# Reviewing a nanobody against a putative pterin-4-alpha-carbinolamine dehydratase

The target, a putative pterin-4-alpha-carbinolamine dehydratase from Gammaproteobacteria: MCNRMDQQEIEKQLQVLNSKINNKWLLSNDRIKKEFKFRDFNEALNFMVRVGRHAEDLDHHPDWCNVYDIVSIELTTHSAKGITELDLSLASRIEEESILARP

The starting binder, a 121-residue nanobody: QVQLVESGGGLVQAGGSLRLSCAASGYIDDFAFMGWFRQAPGKEREGVAAMVSIGDRTLYADSVKGRFTISRDKGKNTVYLQMDSLKPEDTATYYCAAEDARSREPYAVQWGQGTQVTVSS

Predicted structure:
């Protein structure tokens, strides 16, 4: 069950996530957003494949694009018209997948 | 400021086991992860295994799942890599790595000097 979070709860949970990473997720327009840079295109593509497995497991998928070695990710829950716990859960898994691809 | 010291590398026959250790000297309370990367001659460095600080999670490259186990000593900033069922393809220099969550440099990983693992056929 995933209900739309209010602004205060979003900021609280986002602060917890961001406290343990260098590059922060940014909150904007009912979305959390982050760019990831990789060593090359193949590493970016491999990262997206690994994240895709988690998205399928959660039945929750990112809005994202890839340009060369950059993957830009935005997360929101369309059915809730805002951010839910699923968005934060996927963001955490995305952070984990980016670790083994450190340049 | 953190310094990473690896140990436990060596020569082993295929099917054998090795245990690598990585001790962090200095103060480290806010790491994003500690883990292991490896690089074989003529190849790019690749991630092997990591412990992520949030949630006490462990991560493994697909190529080592089921064979390698990362663990830590709760009382010390020491991370271990137990490598079982070793294959010649695992031959590489293994580097301990850590990333401070408060570093201002994106993806600024602190690296150890590396320890050689050689798996003979």
């Amino acid at each position: 069950m995933c209900n739309r979070m209010d602004q205060q709860e979003i900021e609280k949970q986002l602060q917890v996530l961001n406290s343990k990473i260098n590059n922060k997720w940014l909150l904007s327009n009912d979305r959390i957003k982050k760019e990831f840079k990789f060593r090359d295109f193949n590493e970016a593509l491999n990262f997206m494949v690994r994240v895709g497995r988690h998205a399928e497991d959660l039945d929750h998928h990112p809005d994202w694009c890839n340009v060369y070695d950059i993957v830009s990710i935005e997360l929101t829950t369309h059915s809730a018209k805002g951010i839910t716990e699923l968005d934060l859960s996927l963001a955490s898994r995305i952070e984990e997948e980016s670790i083994l691809a450190r340049p | 400021q953190v310094q990473l010291v690896e140990s436990g590398g060596g020569l082993v026959q295929a099917g054998g086991s090795l245990r690598l250790s990585c001790a962090a000297s200095g103060y480290i309370d806010d790491f994003a992860f500690m883990g292991w990367f490896r690089q074989a001659p003529g190849k790019e460095r690749e991630g092997v295994a990591a412990m992520v600080s949030i949630g006490d999670r462990t991560l493994y490259a697909d190529s080592v799942k089921g064979r390698f186990t990362i663990s830590r000593d709760k009382g010390k900033n020491t991370v271990y890599l137990q490598m079982d069922s070793l294959k010649p393809e695992d031959t590489a220099t293994y580097y301990c790595a850590a990333e401070d969550a408060r570093s201002r440099e994106p993806y600024a990983v602190q690296w150890g000097q590396g320890t050689q693992v050689t798996v003979s056929s």

The site includes a helical stretch of the target from Ser92 to Leu100, where acidic Glu95, Glu96 and Glu97 lie beside hydrophobic Ile99 and Leu100. Around it are the target's Lys20, Arg39, Arg50, Arg53 and terminal Arg102 and Pro103. Numbering runs sequentially along each chain and follows no antibody scheme.

All structures and outcomes here are computed predictions, and none has been checked by experiment. Each round applies its swaps to the parent sequence, the best design up to that point.

## Round 1: valine 52 to glutamate, arginine 102 to lysine, proline 106 to histidine

In the binder's CDR2 loop, Val52 rests against target Ile99. In CDR3, the binder's Arg102 has no steady partner, and Pro106 grazes target Asn22 and Asn23. Predicted affinity falls sharply with these swaps, and the variant cannot be placed reliably. A plausible cause is glutamate bringing negative charge beside the target's nonpolar Ile99 and acidic Glu96.

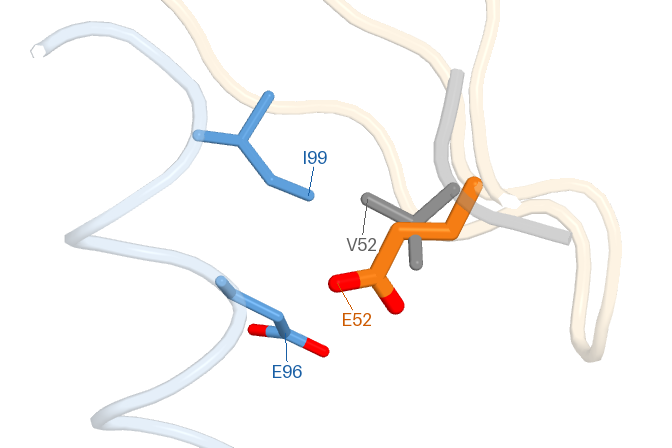
Valine 52 to glutamate, overlaid on the parent pose, with the old side chain gray, the new one orange and target Glu96 and Ile99 blue. Here and below, any dashes link polar atoms that lie close in one sampled model; the description keeps to bonds found in a majority of the models.

## Round 2: glutamate 99 to tyrosine, arginine 102 to threonine

Binder Glu99, in CDR3, touches target Asn22 and forms a salt bridge with target Arg102, while the binder's own Arg102 makes no lasting contact. This pair ranks far worse and yields no dependable pose. Losing the bridge, accommodating a ring or altering the loop could each contribute.

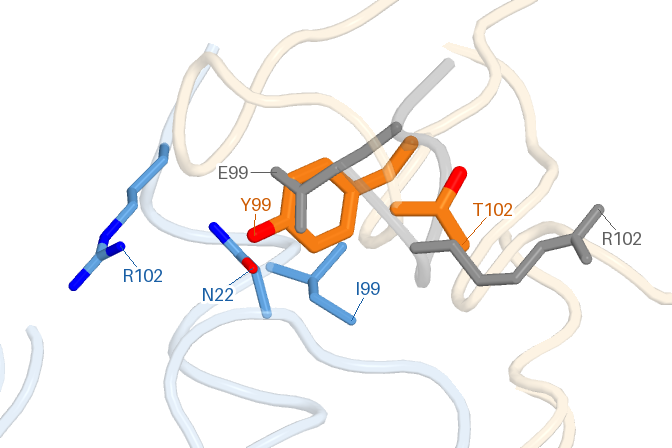
Glutamate 99 to tyrosine and arginine 102 to threonine, with target Asn22, Ile99 and Arg102.

## Round 3: alanine 32 to tyrosine, aspartate 100 to valine, proline 106 to arginine

Ala32 in CDR1 only brushes target Lys20. In CDR3, the backbone of Asp100 hydrogen-bonds to target Asn22, and Pro106 skims target Asn22 and Asn23. The variant is a far better predicted binder and becomes the parent sequence.

Binder Tyr32 lies against target Lys20, Ile21 and Ile99 and hydrogen-bonds to Glu95. Binder Val100 keeps the backbone bond, while Arg106 reaches target Asn23 and Lys37 and forms a salt bridge with Glu35. The tyrosine probably fills space that alanine leaves empty, though the gain belongs to all three swaps together.

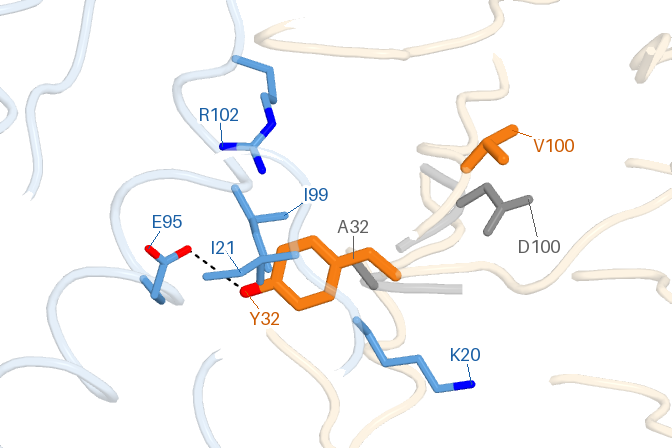
Alanine 32 to tyrosine and aspartate 100 to valine, with target Lys20, Ile21, Glu95 and Ile99.

## Round 4: valine 52 to phenylalanine, valine 109 to arginine

Binder Val52 contacts target Ile99, and Val109 in CDR3 leans on target Arg102. The swaps are predicted to strengthen binding, and both are carried forward.

Binder Phe52 spans target Glu96 and Ile99, and binder Arg109 hydrogen-bonds to the backbone of target Arg102. The pose shifts, bringing framework Phe37 and Arg45 onto target Pro103, while binder Tyr32 loses its bond to target Glu95. Broader coverage of the helix, the new backbone bond or both may explain the gain.

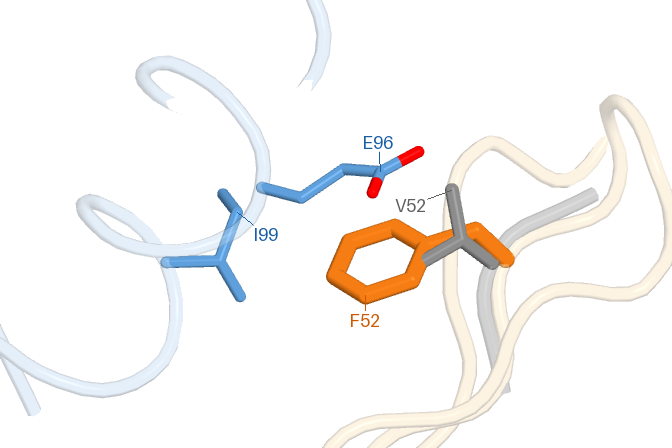
Valine 52 to phenylalanine beside target Glu96 and Ile99, with the old binder overlaid on the new pose.

## Round 5: phenylalanine 33 to leucine, arginine 106 to tyrosine

Phe33 in CDR1 sits on target Ile99, and binder Arg106 now lies against target Asn22. The result is a much poorer predicted binder. Both replacements keep those same partners, so the contacts do not explain the drop.

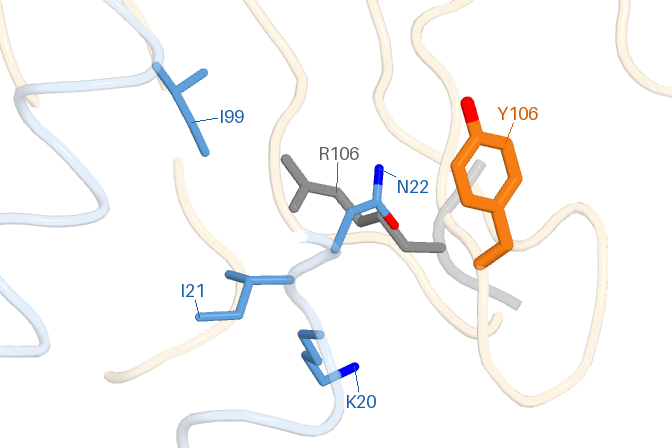
Arginine 106 to tyrosine, with target Lys20, Ile21, Asn22 and Ile99.

## Round 6: phenylalanine 52 to tryptophan, glutamate 99 to aspartate

Binder Phe52 covers target Glu96 and Ile99, while binder Glu99 now only grazes that isoleucine. Predicted affinity falls. Trp52 meets the same target residues, and the shorter Asp99 has no steady contact. The larger ring may add bulk without improving the fit.

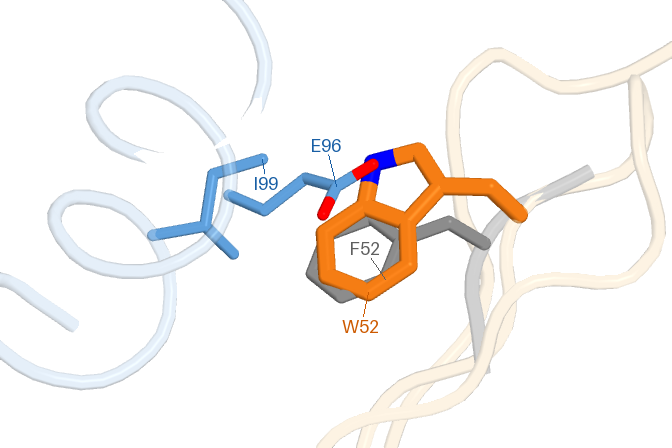
Phenylalanine 52 to tryptophan, with target Glu96 and Ile99.

## Round 7: phenylalanine 52 to tyrosine, isoleucine 54 to valine

Binder Phe52 lies over target Glu96 and Ile99, and its CDR2 neighbor Ile54 lightly touches target Lys20. The variant ranks far worse, with no trustworthy pose. Burying a hydroxyl without a partner could be costly, but the shortened side chain at 54 may also matter.

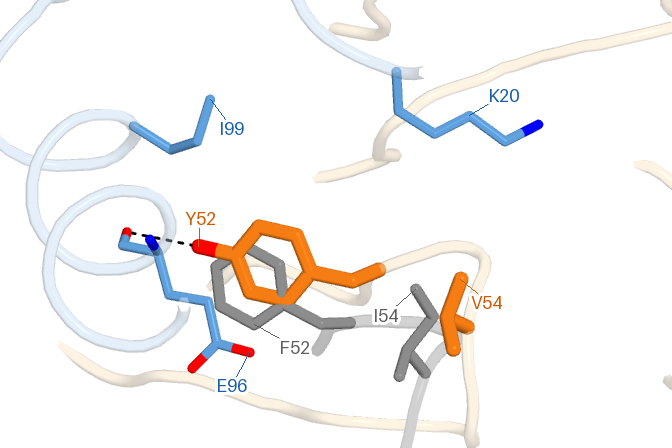
Phenylalanine 52 to tyrosine and isoleucine 54 to valine, with target Lys20, Glu96 and Ile99.

## Round 8: tyrosine 32 to leucine, phenylalanine 33 to isoleucine, leucine 59 to arginine

Both CDR1 rings touch target Ile99, and Tyr32 also meets target Lys20. Leu59 in CDR2 nestles among target Glu96, Glu97 and Leu100. Together the swaps are predicted to weaken binding greatly.

The smaller CDR1 residues keep their partners, and binder Arg59 forms a salt bridge with target Glu97, but framework contacts with target Arg39 disappear. The new charge pair apparently cannot offset the other changes.

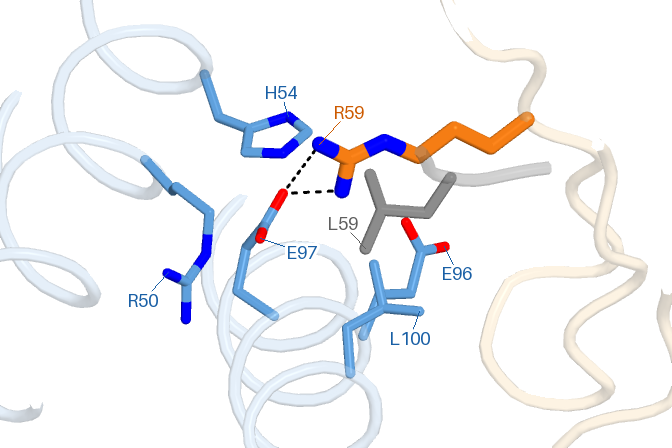
Leucine 59 to arginine, with target Arg50, Glu96, Glu97 and Leu100.

## Round 9: phenylalanine 33 to methionine, arginine 106 to proline

Binder Phe33 contacts target Ile99, and binder Arg106 contacts target Asn22. Predicted affinity is essentially unchanged, so the parent sequence stays. Met33 still meets target Ile99, and the restored Pro106 touches target Ile21 and Asn22. This suggests that neither the ring nor the charge is indispensable, although opposing effects could cancel.

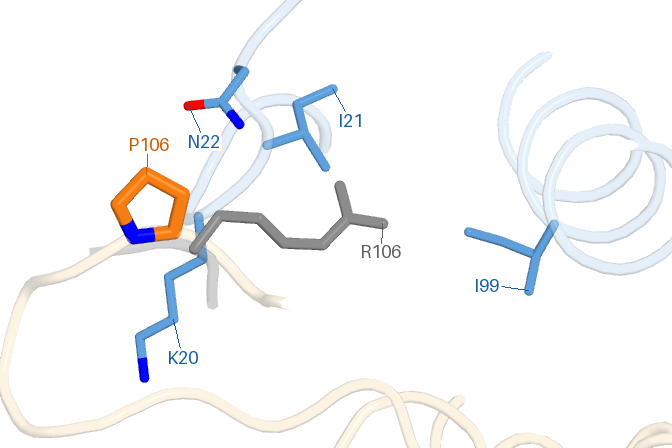
Arginine 106 to proline, with target Lys20, Ile21, Asn22 and Ile99.

## Round 10: glutamate 99 to methionine, arginine 106 to leucine

Of these charged CDR3 residues, Glu99 hardly reaches target Ile99 and Arg106 rests on target Asn22. The pair ranks better and enters the parent sequence.

Binder Leu106 settles against target Lys20, which binder Met99 just brushes. Leucine may suit the hydrocarbon stem of the lysine, and removing a glutamate with no salt bridge to the target may lower the cost of shedding water.

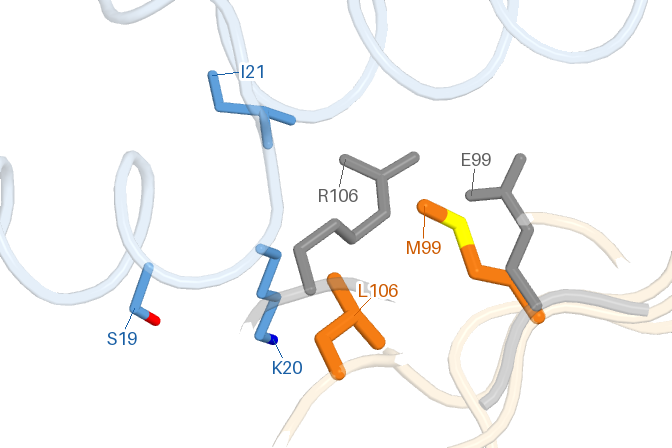
Arginine 106 to leucine and glutamate 99 to methionine near target Ser19, Lys20 and Ile21, with the old binder overlaid on the new pose.

## Round 11: isoleucine 54 to leucine, leucine 59 to tryptophan

Binder Ile54 now presses on target Lys20, and binder Leu59 on target Glu96 and Glu97. Predicted binding weakens severely, leaving no reliable placement. Tryptophan may be too large to sit beside the helix, though the altered branching at 54 cannot be excluded.

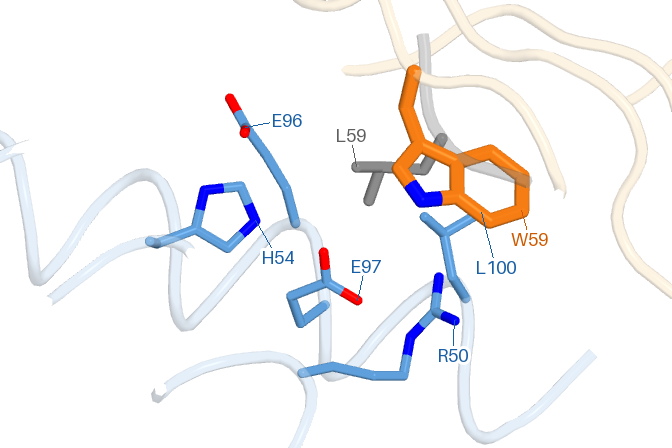
Leucine 59 to tryptophan, with target Arg50, Glu96, Glu97 and Leu100.

## Round 12: phenylalanine 33 to tyrosine, leucine 59 to phenylalanine

Binder Phe33 rests on target Ile99, with binder Leu59 against target Glu96 and Glu97. These swaps give a far poorer predicted binder.

In a different pose, Tyr33 hydrogen-bonds to target Glu96 and touches target Leu100, while binder Phe59 scarcely reaches Glu96. The rearrangement suggests that the original fit cannot accommodate the hydroxyl, the new ring or both.

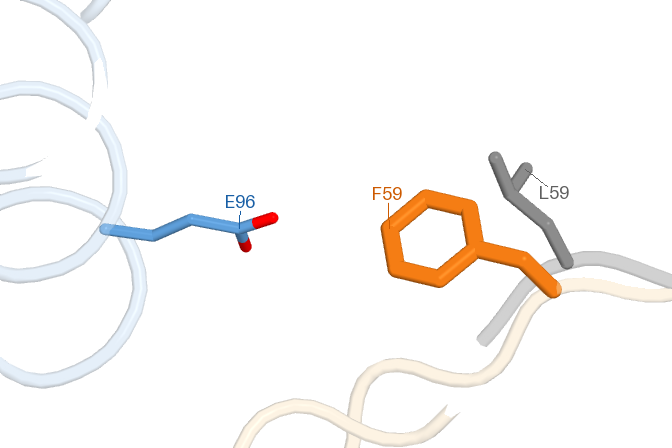
Leucine 59 to phenylalanine near target Glu96, with the old binder overlaid on the new pose.

## Round 13: arginine 57 to asparagine, leucine 59 to tyrosine

Arg57 in CDR2 forms a salt bridge with target Glu96 and a hydrogen bond with Ser92, close to the target's like-charged Arg93. Binder Leu59 contacts target Glu96 and Glu97. Predicted affinity drops steeply.

Asn57 hydrogen-bonds to target Glu96, Tyr59 moves onto target Leu100, and the shifted pose separates binder Tyr32 from target Ile99. A neutral amide is probably a poor substitute for the charge pair, and the ring may displace the binder.

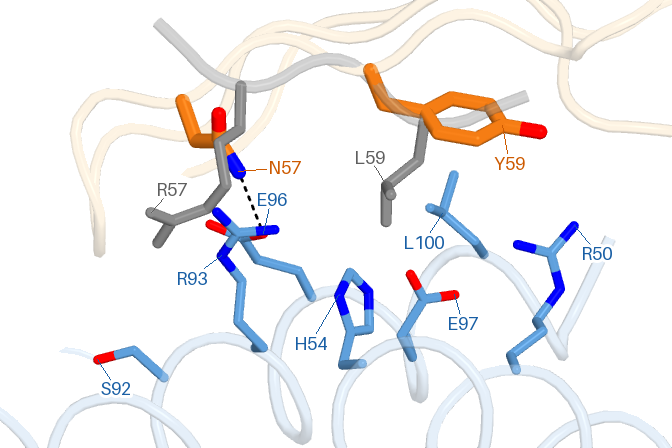
Arginine 57 to asparagine and leucine 59 to tyrosine, with target Ser92, Arg93, Glu96, Glu97 and Leu100.

## Round 14: alanine 50 to methionine, leucine 59 to arginine

Ala50 in CDR2 makes glancing contact with target Leu100, and binder Leu59 lies along target Glu96 and Glu97. The design ranks far worse, and its pose is uncertain. Two longer side chains may overcrowd this face of the helix.

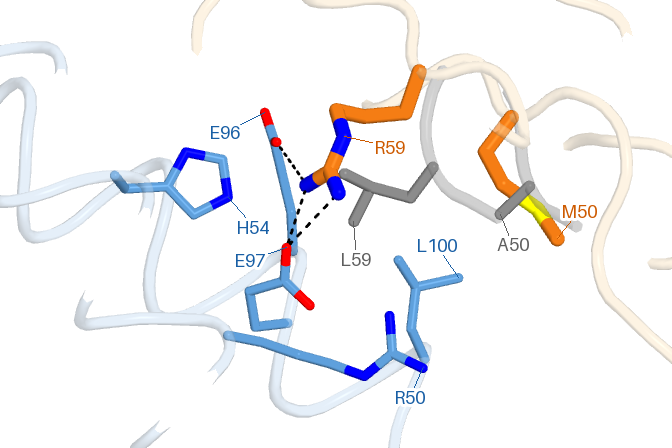
Leucine 59 to arginine and alanine 50 to methionine, with target Glu96, Glu97 and Leu100.

## Round 15: phenylalanine 52 to proline, arginine 57 to serine, leucine 59 to phenylalanine

All three CDR2 residues touch target Glu96, and they also reach target Ile99, Ser92 and Glu97, respectively. Binding is predicted to be much weaker, and no convincing complex emerges. Serine cannot keep the salt bridge and proline may distort the backbone, but the effects cannot be separated.

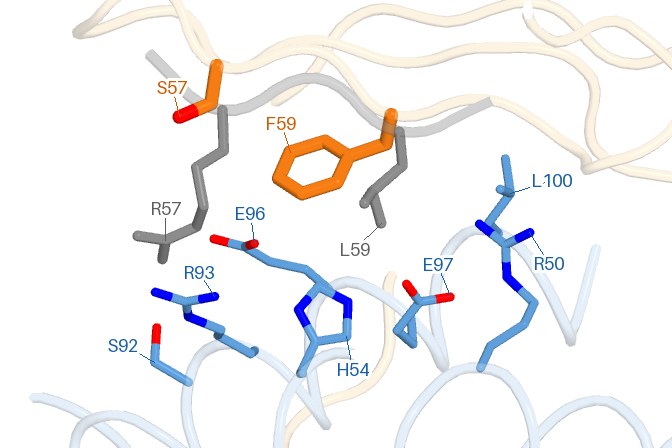
Leucine 59 to phenylalanine and arginine 57 to serine, overlaid on the parent pose, with target Ser92, Glu96 and Glu97.

## Round 16: isoleucine 54 to threonine, leucine 59 to isoleucine

Binder Ile54 leans on target Lys20, and binder Leu59 on target Glu96 and Glu97. The variant ranks far below the parent sequence.

Thr54 only skims target Lys20 and Glu96, Ile59 contacts target Glu97 and Leu100, and binder Arg57 loses its bond to target Ser92. Side-chain shape seems to matter here, perhaps along with the nonpolar surface lost at 54.

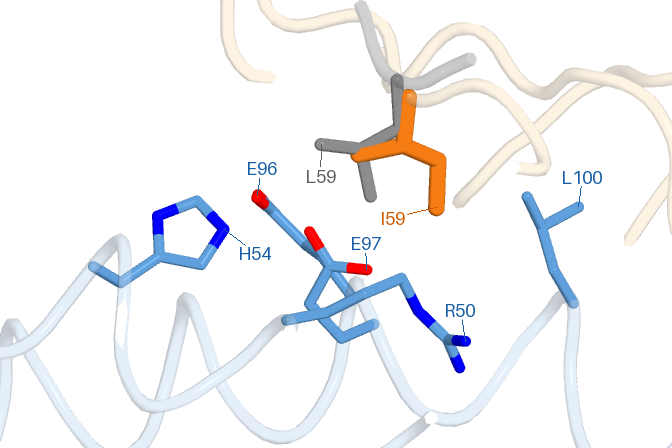
Leucine 59 to isoleucine, with target Arg50, Glu96, Glu97 and Leu100.

## Round 17: phenylalanine 52 to leucine, arginine 57 to glutamine, arginine 109 to leucine

Binder Phe52 covers target Glu96 and Ile99, binder Arg57 pairs with that glutamate, and binder Arg109 bonds to the backbone of target Arg102. Predicted affinity falls heavily, with no dependable structure to inspect. Giving up a ring and two polar anchors at once is the likely cause.

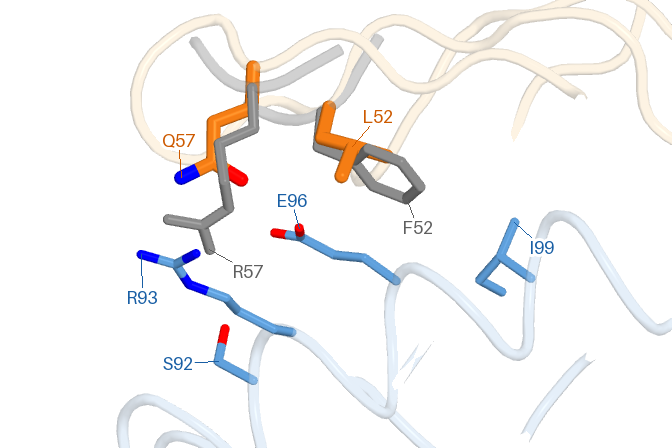
Arginine 57 to glutamine and phenylalanine 52 to leucine, overlaid on the parent pose, with target Ser92, Arg93, Glu96 and Ile99.

## Round 18: phenylalanine 33 to glutamine, leucine 59 to asparagine

Binder Phe33 meets target Ile99, and binder Leu59 meets target Glu96 and Glu97. The outcome is a much poorer predicted binder whose position is unresolved. Polar amides probably cannot replace the nonpolar surface that these residues present to the helix.

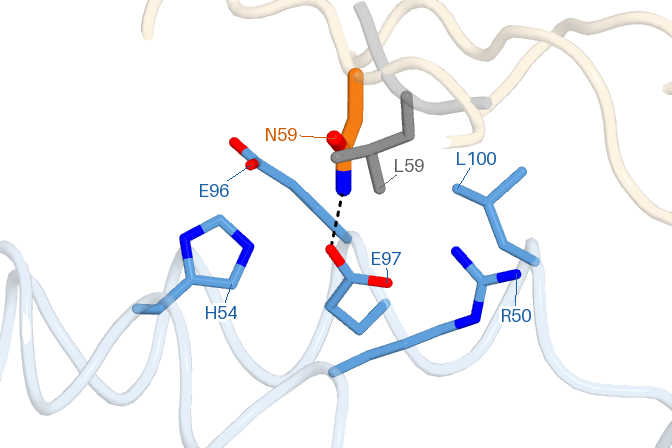
Leucine 59 to asparagine, with target Arg50, Glu96, Glu97 and Leu100.

## The final design and what the target favors

The best design comes from round 10 and ranks far better than the start: QVQLVESGGGLVQAGGSLRLSCAASGYIDDFYFMGWFRQAPGKEREGVAAMFSIGDRTLYADSVKGRFTISRDKGKNTVYLQMDSLKPEDTATYYCAAMVARSRELYARQWGQGTQVTVSS

It carries Tyr32, Phe52, Met99, Val100, Leu106 and Arg109, and its interface is predicted with confidence.

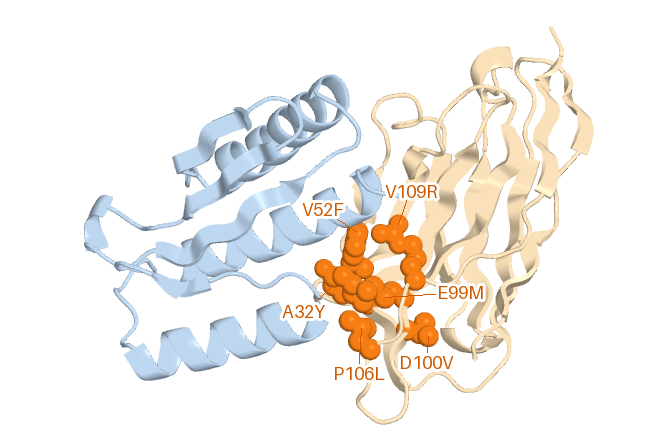
The whole final complex, with the target pale blue, the binder pale orange and side chains that differ from the start as orange spheres.

The predictions favor a binder that surrounds target Ile99 with large, mostly nonpolar side chains: tyrosine at 32 and phenylalanine at 33 and 52, with methionine at 33 tolerated in one pairing. They favor aliphatic residues, Ile54 and Leu106, against target Lys20, and Leu59 along target Glu96 and Glu97.

The preferred polar anchors are binder Arg57, facing target Glu96 and Ser92, and binder Arg109, facing the backbone of target Arg102. The framework contributes too: Phe37, Arg45 and Trp111 gather around target Pro103, Glu44 and Arg45 hold target Arg39, and Asp62 pairs with target Arg50 and Arg53.

The predictions discourage further change in CDR2. Every variant replacing binder Ile54, Arg57 or Leu59 ranks far worse, even with conservative swaps, and every departure from Phe52 loses ground. The acidic helix may seem to invite arginine at binder position 59, yet both designs carrying it are much poorer predicted binders. Because no swap is tested alone, these preferences are inferences from combinations.